Reading a nanobody interface with ribosomal protein uL24

The target is bacterial large ribosomal subunit protein uL24: MKVKIHKGDTVEVISGRREDKGKRGEVIRVLPDEGRVVVQGVNLRTKHQRQVQAQGRTINPGLVKFEAPIHISNVMLVCPKCGKATRVGINRQAEKAVRVCKKCQAVIDD

The starting binder is a nanobody: EVQLLESGGGEVQPGGSLRLSCAASGFTISEASMSWYRQAPGKQREWVSTITRDGNTYYAESVKGRFTISRDNAKNTLYLQMSSLRAEDTAVYYCAALFYEDDEDLDDFIVNLLYWGQGTLVTVKP

Structure prediction before any mutation:
């Protein structure tokens, strides 16, 4: 799967969890085989430490928060030039492919 | 053959104004997305402004409120009206034409061709 979103990009959440919709965050990891990205401050999950049952009680020893991956279909790139959430096109006219913002139509990867 | 020829550059005092022109030939200017870029000595090329095929305008934050992009379809010419000029606006200004397709069947934005002019120098004296 070809992913047009790169580590370090700013993205906006356009679907998924209601609490995340409309948030902007930096892409901290790209998972190209899954078509997913990890976005700082987005899709926060709570991981429960292993539940231990002792003497008829359930012990829940702690909560750990982390950014879970989200599918790229749930985000749009925020163009660093015009600041708008946008789709991008790829221009291959030169040897190196570059991304072009669909909205302001500026070259993003110069 | 697509050609873009910039003009209107020159020397200007801080706070001054200039209007740049880009005469297009080989295509109708409203068929392409038209942009201005600039390159100061020793710096990378920087996007300045775009007017899209349908007439929407966009500006870099550094020029917003000071620069106005426009086009005259009858003269096949793109303009950049610059006002409140500052020393950091000193650069060679380039006109660019972007040809693209919006493929609705694939939900895709396909960039076909990008053409550049030769540039016009703007110098803002201290």
């Amino acid at each position: 799967m070809k992913v047009k979103i790169h580590k370090g990009d700013t993205v906006e959440v356009i679907s998924g969890r209601r609490e995340d919709k409309g948030k902007r965050g930096e892409v901290i990891r790209v998972l190209p085989d899954e078509g997913r990205v990890v976005v700082q401050g987005v899709n926060l999950r709570t991981k429960h430490q292993r539940q231990v049952q002792a003497q008829g009680r359930t012990i829940n020893p702690g909560l750990v928060k982390f950014e879970a991956p989200i599918h790229i279909s749930n985000v749009m790139l925020v163009c660093p030039k015009c600041g708008k959430a946008t789709r991008v096109g790829i221009n291959r006219q030169a040897e190196k492919a570059v991304r072009v913002c669909k909205k302001c139509q500026a070259v993003i990867d110069d | 053959e697509v050609q873009l020829l910039e003009s209107g550059g020159g020397e200007v005092q801080p706070g001054g104004s200039l209007r740049l022109s880009c005469a297009a030939s080989g295509f109708t200017i409203s068929e392409a997305s038209m942009s201005w870029y600039r390159q100061a000595p020793g710096k990378q090329r920087e996007w300045v402004s775009t007017i899209t095929r349908d007439g929407n305008t966009y500006y870099a934050e550094s020029v917003k409120g000071r620069f106005t992009i426009s086009r005259d379809n009858a003269k096949n010419t793109l303009y950049l009206q610059m006002s409140s000029l500052r020393a950091e606006d000193t650069a060679v200004y380039y006109c660019a034409a972007l040809f693209y397709e919006d493929d609705e069947d694939l939900d895709d934005f396909i960039v076909n061709l990008l053409y550049w002019g030769q540039g016009t120098l703007v110098t803002v004296k201290p």

The site lies within target residues 81 to 110, where strand residues Val88 to Asn91, Val100 and Cys101 are flanked by loops rich in lysine and other polar residues. Numbering is sequential along each chain, with no antibody scheme, and every replacement is in the binder. All structures and binding outcomes here are computed, so they are plausible estimates and not measurements.

The baseline is the best design so far, initially the starting nanobody.

1. Problem: Leu98 in CDR3 rests against target Gln105. What does serine in place of Leu98 do? Solution: Predicted binding is weaker, and leucine stays. The variant has no reliable pose, but serine is probably too small and polar to supply the same packing.

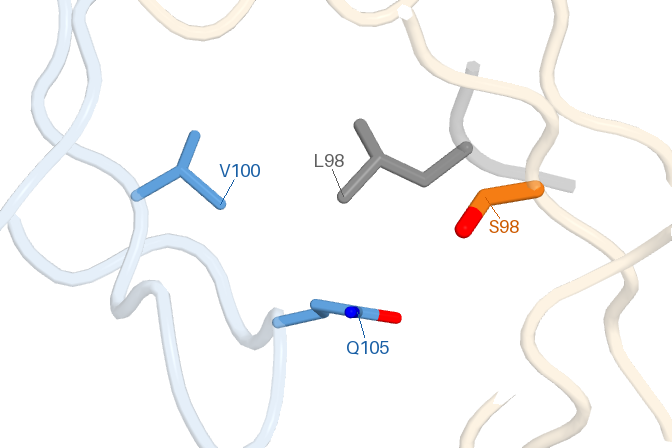
Serine in place of Leu98 near target Val100 and Gln105, with the old side chain gray, the new one orange and target residues blue. Here and below, any dashes link polar atoms that lie close in one sampled model; some don't hold up in repeat predictions, and the text doesn't count them.

2. Problem: Leu113 in CDR3 only grazes target Asn91 and Gln93. How does glycine in its place fare? Solution: The variant is a better predicted binder and becomes the baseline. Gly113 hardly meets target Gln93, but binder Leu98 now packs against target Val100, and binder Val111 against target Ile90. Losing the side chain may let the loop settle onto the strands.

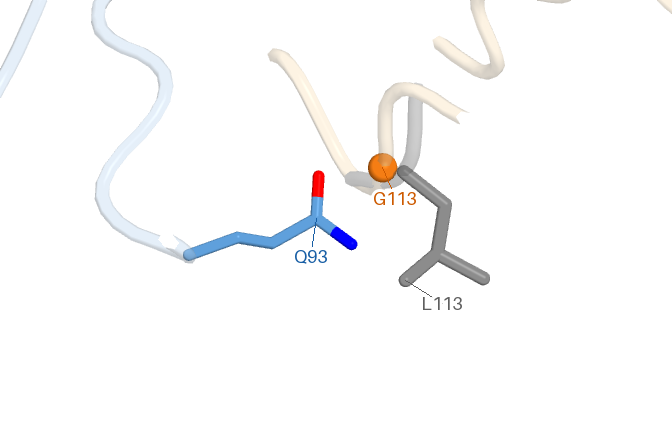
Glycine in place of Leu113, beside target Gln93.

3. Problem: Ser33 in CDR1 touches and hydrogen-bonds to target Gln105, while Asp108 in CDR3 brushes target Arg87. What follows from asparagine in place of each? Solution: Predicted binding is greatly reduced, and neither is kept. No dependable pose emerges. Crowding at 33 or lost negative charge at 108 could be responsible.

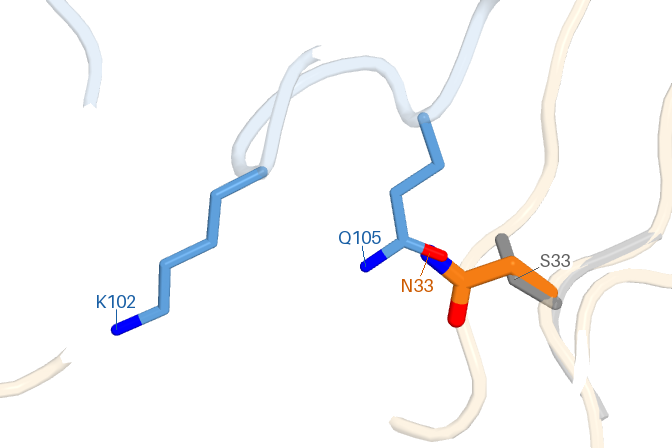
Asparagine in place of Ser33, overlaid on the baseline pose with target Lys102 and Gln105.

4. Problem: In CDR3, Asp107 holds target Arg87 through a salt bridge, packing and a backbone hydrogen bond, and Tyr115 skims target Gln93. What about leucine in place of Asp107 with proline in place of Tyr115? Solution: The pair is computed to be highly unfavorable and is dropped. The variant cannot be placed with confidence. Leucine cannot form a salt bridge and proline restricts the backbone, so either may contribute.

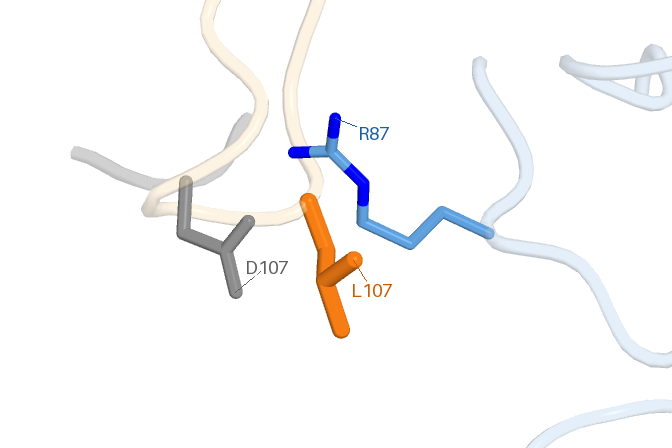
Leucine in place of Asp107, overlaid on the baseline pose with target Arg87.

5. Problem: Tyr100 in CDR3 lies against target Gln105 and hydrogen-bonds to it. What happens with phenylalanine in its place? Solution: Predicted binding is essentially unchanged, and the baseline keeps tyrosine. The ring still packs without the hydrogen bond, suggesting that the hydroxyl adds little.

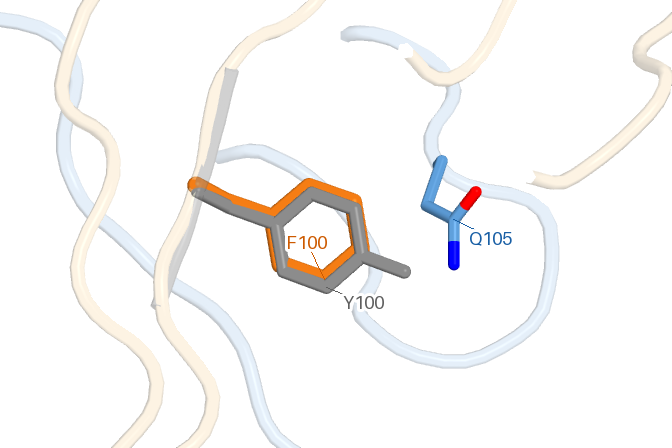
Phenylalanine in place of Tyr100, beside target Gln105.

6. Problem: Ile29 in CDR1 has no steady target contact, and Leu114 in CDR3 makes a backbone hydrogen bond to target Gln93. How do phenylalanine in place of Ile29 and isoleucine in place of Leu114 fare? Solution: Predicted binding is improved, and both enter the baseline. Ile114 keeps the bond and adds packing against target Asn91, while Phe29 makes no lasting contact and binder Ser33 stops packing against target Gln105. The new packing may help, though the two replacements are not separated.

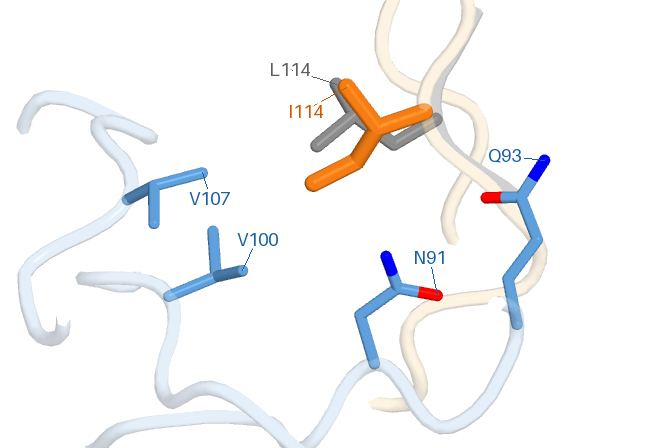
Isoleucine in place of Leu114, with target Asn91, Gln93, Val100 and Val107.

7. Problem: Ser35 in CDR1 scarcely reaches target Gln105. What does glycine in its place do? Solution: Predicted binding is about the same, so serine stays. Gly35 has no steady contact. Binder Tyr37 and Thr52 gain packing against target Val107 and Gln105 respectively, and binder Tyr58 hydrogen-bonds to the backbone of target Lys103, but binder Ile114 loses its bond to target Gln93. These shifts may cancel.

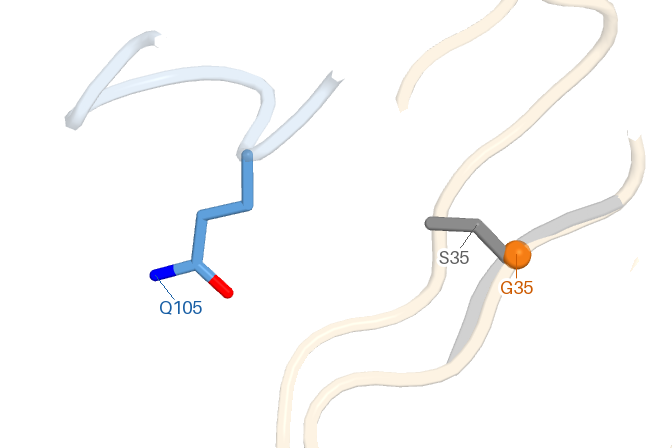
Glycine in place of Ser35, near target Gln105.

8. Problem: Ser33 hydrogen-bonds to target Gln105, and Leu98 sits against target Val100 and Gln105. What comes of lysine in place of Ser33 with methionine in place of Leu98? Solution: This is a far poorer predicted binder, and the baseline stands. With no trustworthy pose, one can only suspect that longer side chains crowd target Gln105, or that lysine is repelled by this basic surface.

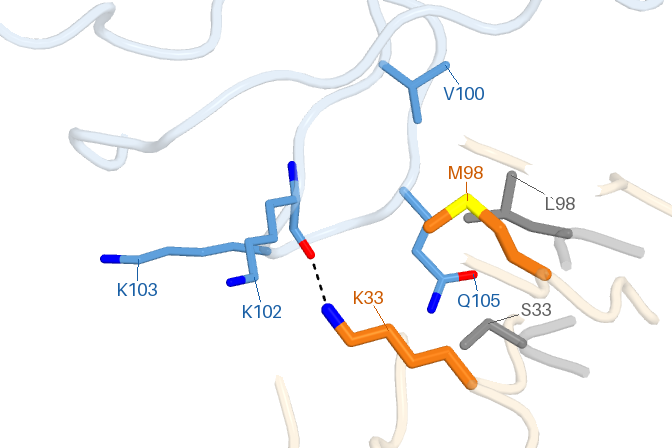
Methionine in place of Leu98 and lysine in place of Ser33, with target Val100, Lys102, Lys103 and Gln105.

9. Problem: Phe109 in CDR3 covers target Val88, Gly89, Val100, Cys101 and Lys102, while Ile114 meets target Asn91 and Gln93. What about serine in place of Phe109 with aspartate in place of Ile114? Solution: Predicted binding is much weaker, and both are discarded. The pose is uncertain, but each replacement trades nonpolar surface for a polar group, which probably costs packing.

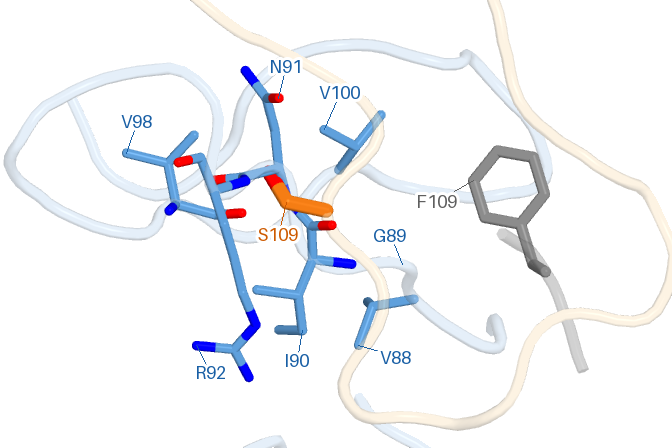
Serine in place of Phe109, overlaid on the baseline pose near target Val88, Gly89 and Val100.

10. Problem: Tyr58 in CDR2 lies along target Lys84, Lys103 and Cys104. How does aspartate in its place fare? Solution: The replacement is computed to be strongly unfavorable, so tyrosine remains. Asp58 forms a salt bridge with target Lys84 and still touches Cys104, and binder Thr52 gains contact with target Gln105. Packing against both lysines is gone, however, and a charge pair apparently cannot substitute for a ring against their hydrocarbon stems.

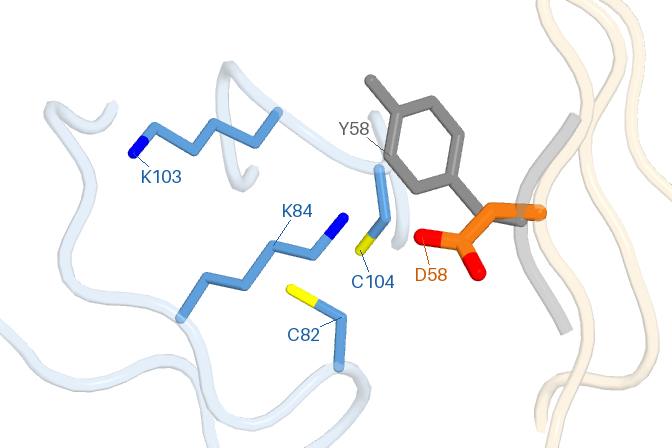
Aspartate in place of Tyr58, with target Cys82, Lys84, Lys103 and Cys104.

11. Problem: Gly113 makes only glancing contact with target Asn91 and Gln93. What does glutamine in its place do? Solution: Predicted binding is reduced, and glycine stays. Gln113 packs against target Gln93, but binder Val111 loses target Ile90. That contact is also absent with leucine at 113, so a side chain here may hold the loop off the strand.

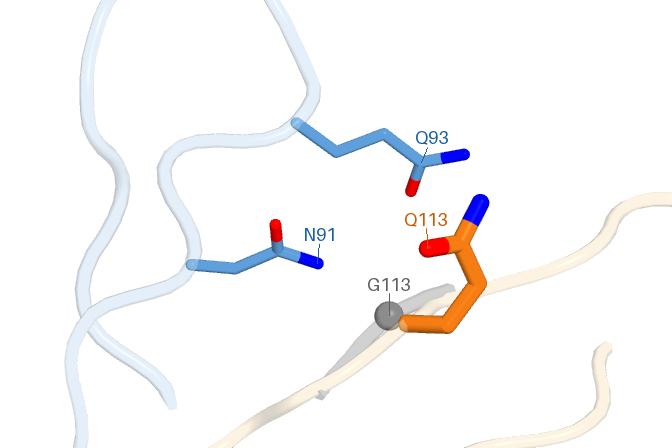
Glutamine in place of Gly113, with target Asn91 and Gln93.

12. Problem: Ser33 has a hydrogen bond to target Gln105. What happens with glycine in its place? Solution: Predicted binding is stronger, giving a new baseline. Gly33 only brushes target Gln105, but binder Thr50 now packs against that residue, and binder Asp107 gains a salt bridge to target Lys102. The extra room may allow a fit worth more than the lost bond.

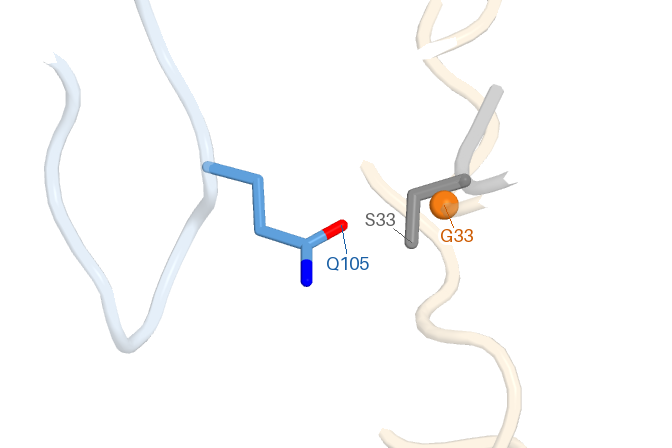
Glycine in place of Ser33, beside target Gln105.

13. Problem: Phe109 spans target Val88, Gly89 and Val100 through Lys102. How does lysine in its place fare? Solution: The variant is a much poorer predicted binder and is set aside. It has no convincing pose. A flexible, positive side chain probably suits neither this largely nonpolar patch nor target Lys102.

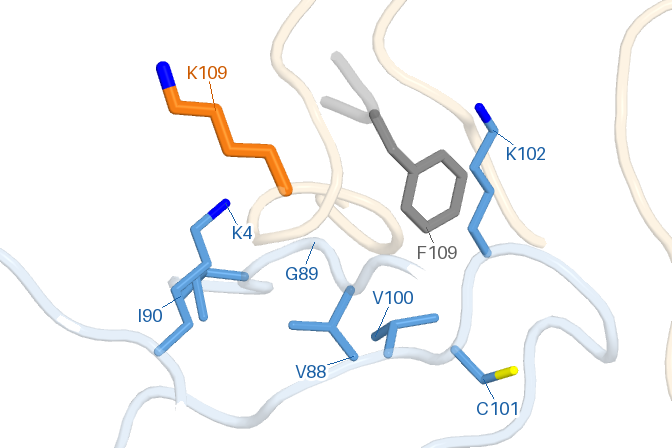
Lysine in place of Phe109, overlaid on the baseline pose near target Val88, Val100 and Lys102.

14. Problem: Val111 in CDR3 nestles against target Gly89, Ile90, Asn91 and Val100. What about tyrosine in its place? Solution: Predicted binding is sharply reduced, and valine is retained. Tyr111 keeps only target Asn91 and Val100. Binder Tyr37 loses its hydrogen bond to target Val107, and binder Leu98 and Phe109 lose target Val100 and Cys101 respectively. Although binder Asp108 gains a salt bridge to target Lys4, the large ring seems to wedge the surfaces apart.

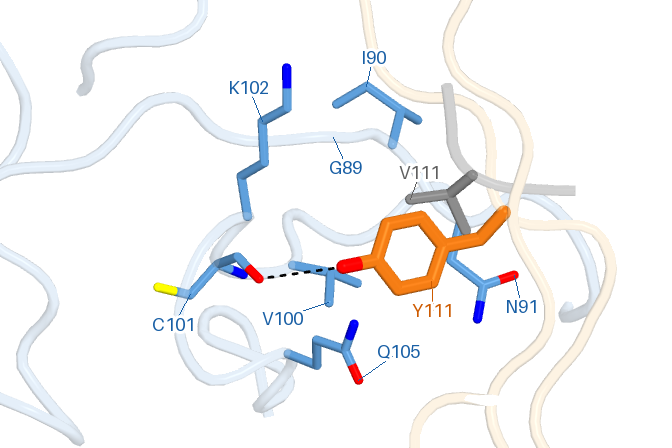
Tyrosine in place of Val111, near target Gly89, Ile90, Asn91 and Val100.

15. Problem: Phe109 contacts the patch around target Val88 and Val100. What does glutamine in its place do? Solution: This is computed to be very unfavorable, and phenylalanine stays. No reliable pose results. Since neutral glutamine shares lysine's fate, losing the hydrophobic ring is the likely common cause.

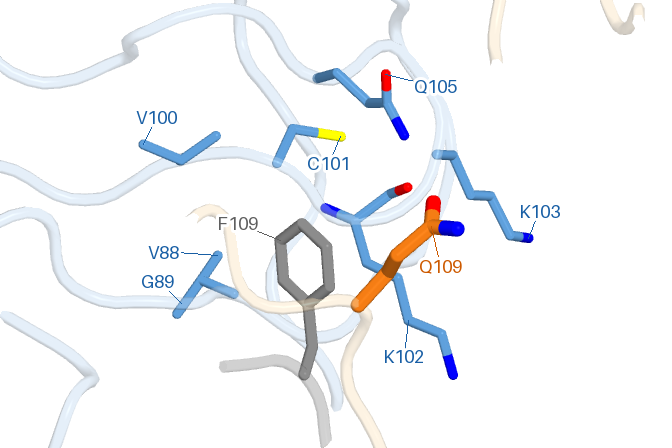
Glutamine in place of Phe109, overlaid on the baseline pose near target Val88, Gly89, Val100 and Lys102.

16. Problem: Val111 sits on target Gly89 through Asn91 and Val100, while Tyr115 grazes target Gln93. What follows from leucine in place of Val111 with glutamine in place of Tyr115? Solution: Predicted binding is far weaker, and the baseline holds. The pose is unresolved. Leucine may be too large at 111, as tyrosine seems to be, but the replacement at 115 could also matter.

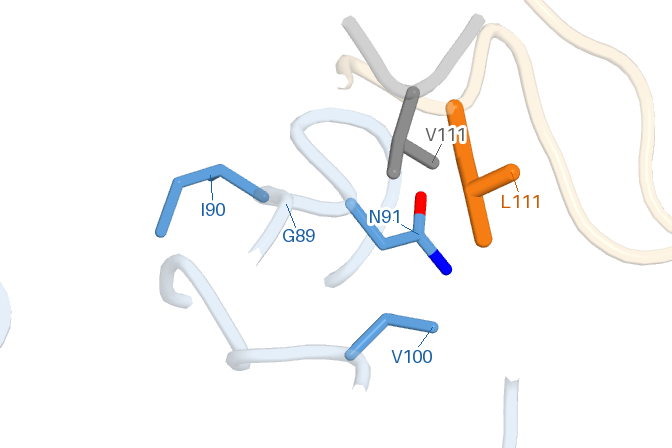
Leucine in place of Val111, with target Gly89, Ile90, Asn91 and Val100.

17. Problem: Ile114 leans on target Asn91 and bonds through its backbone to target Gln93. How does histidine in its place fare? Solution: Predicted binding is about level, so isoleucine stays. His114 keeps the backbone bond without the packing, suggesting that this packing is dispensable.

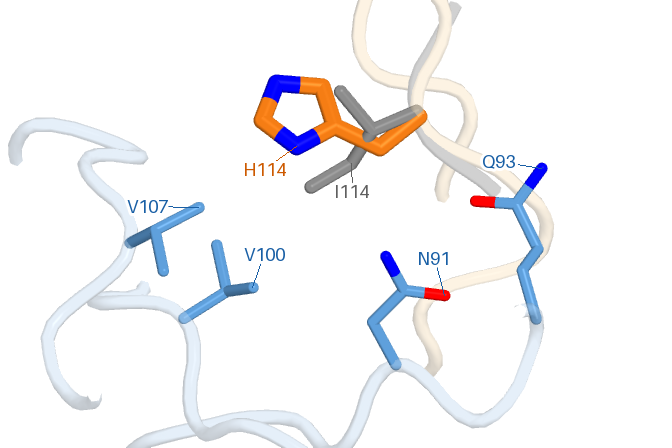
Histidine in place of Ile114, with target Asn91, Gln93, Val100 and Val107.

18. Problem: Tyr58 rests on target Lys84, Lys103 and Cys104. What happens with phenylalanine in its place? Solution: The replacement is computed to be roughly neutral and is not adopted. Phe58 touches the same residues, which, together with the aspartate result, points to the ring as the useful part.

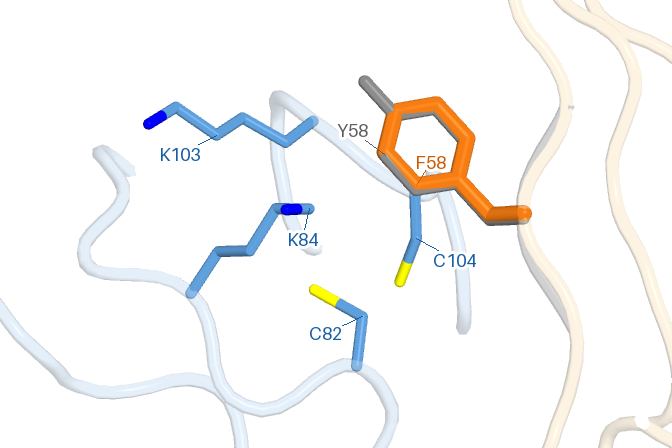
Phenylalanine in place of Tyr58, with target Cys82, Lys84, Lys103 and Cys104.

The best design is the baseline from step 12, carrying Phe29, Gly33, Gly113 and Ile114. It is a far better predicted binder than the start, with a confidently modelled interface.

Its sequence is: EVQLLESGGGEVQPGGSLRLSCAASGFTFSEAGMSWYRQAPGKQREWVSTITRDGNTYYAESVKGRFTISRDNAKNTLYLQMSSLRAEDTAVYYCAALFYEDDEDLDDFIVNGIYWGQGTLVTVKP

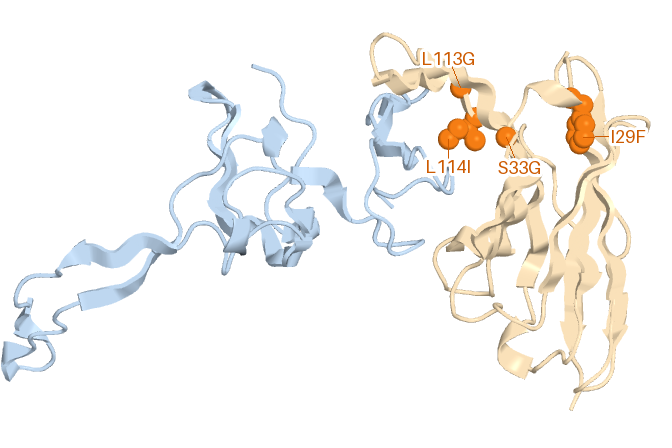
The final complex, with the target pale blue, the binder pale orange and side chains that differ from the start as orange spheres.

For this target, the predictions favor hydrophobic CDR3 side chains against the strands: phenylalanine at 109, compact valine at 111 and leucine at 98. They also favor an aromatic ring at binder position 58, and accept either tyrosine or phenylalanine there and at 100. Glycine is preferred at 33 and 113, probably because it lets neighbors fit closely, while 114 tolerates histidine as well as isoleucine.

Around this core, binder Asp102 pairs with target Lys102, binder Asp107 with target Arg87 and Lys102, and binder Tyr37, Trp47 and Thr50 engage target residues 104 to 107, though no step isolates their worth. The predictions argue against polar or charged replacements at 109, aspartate at 58, serine at 98, and added bulk at 111, 113 and possibly 33.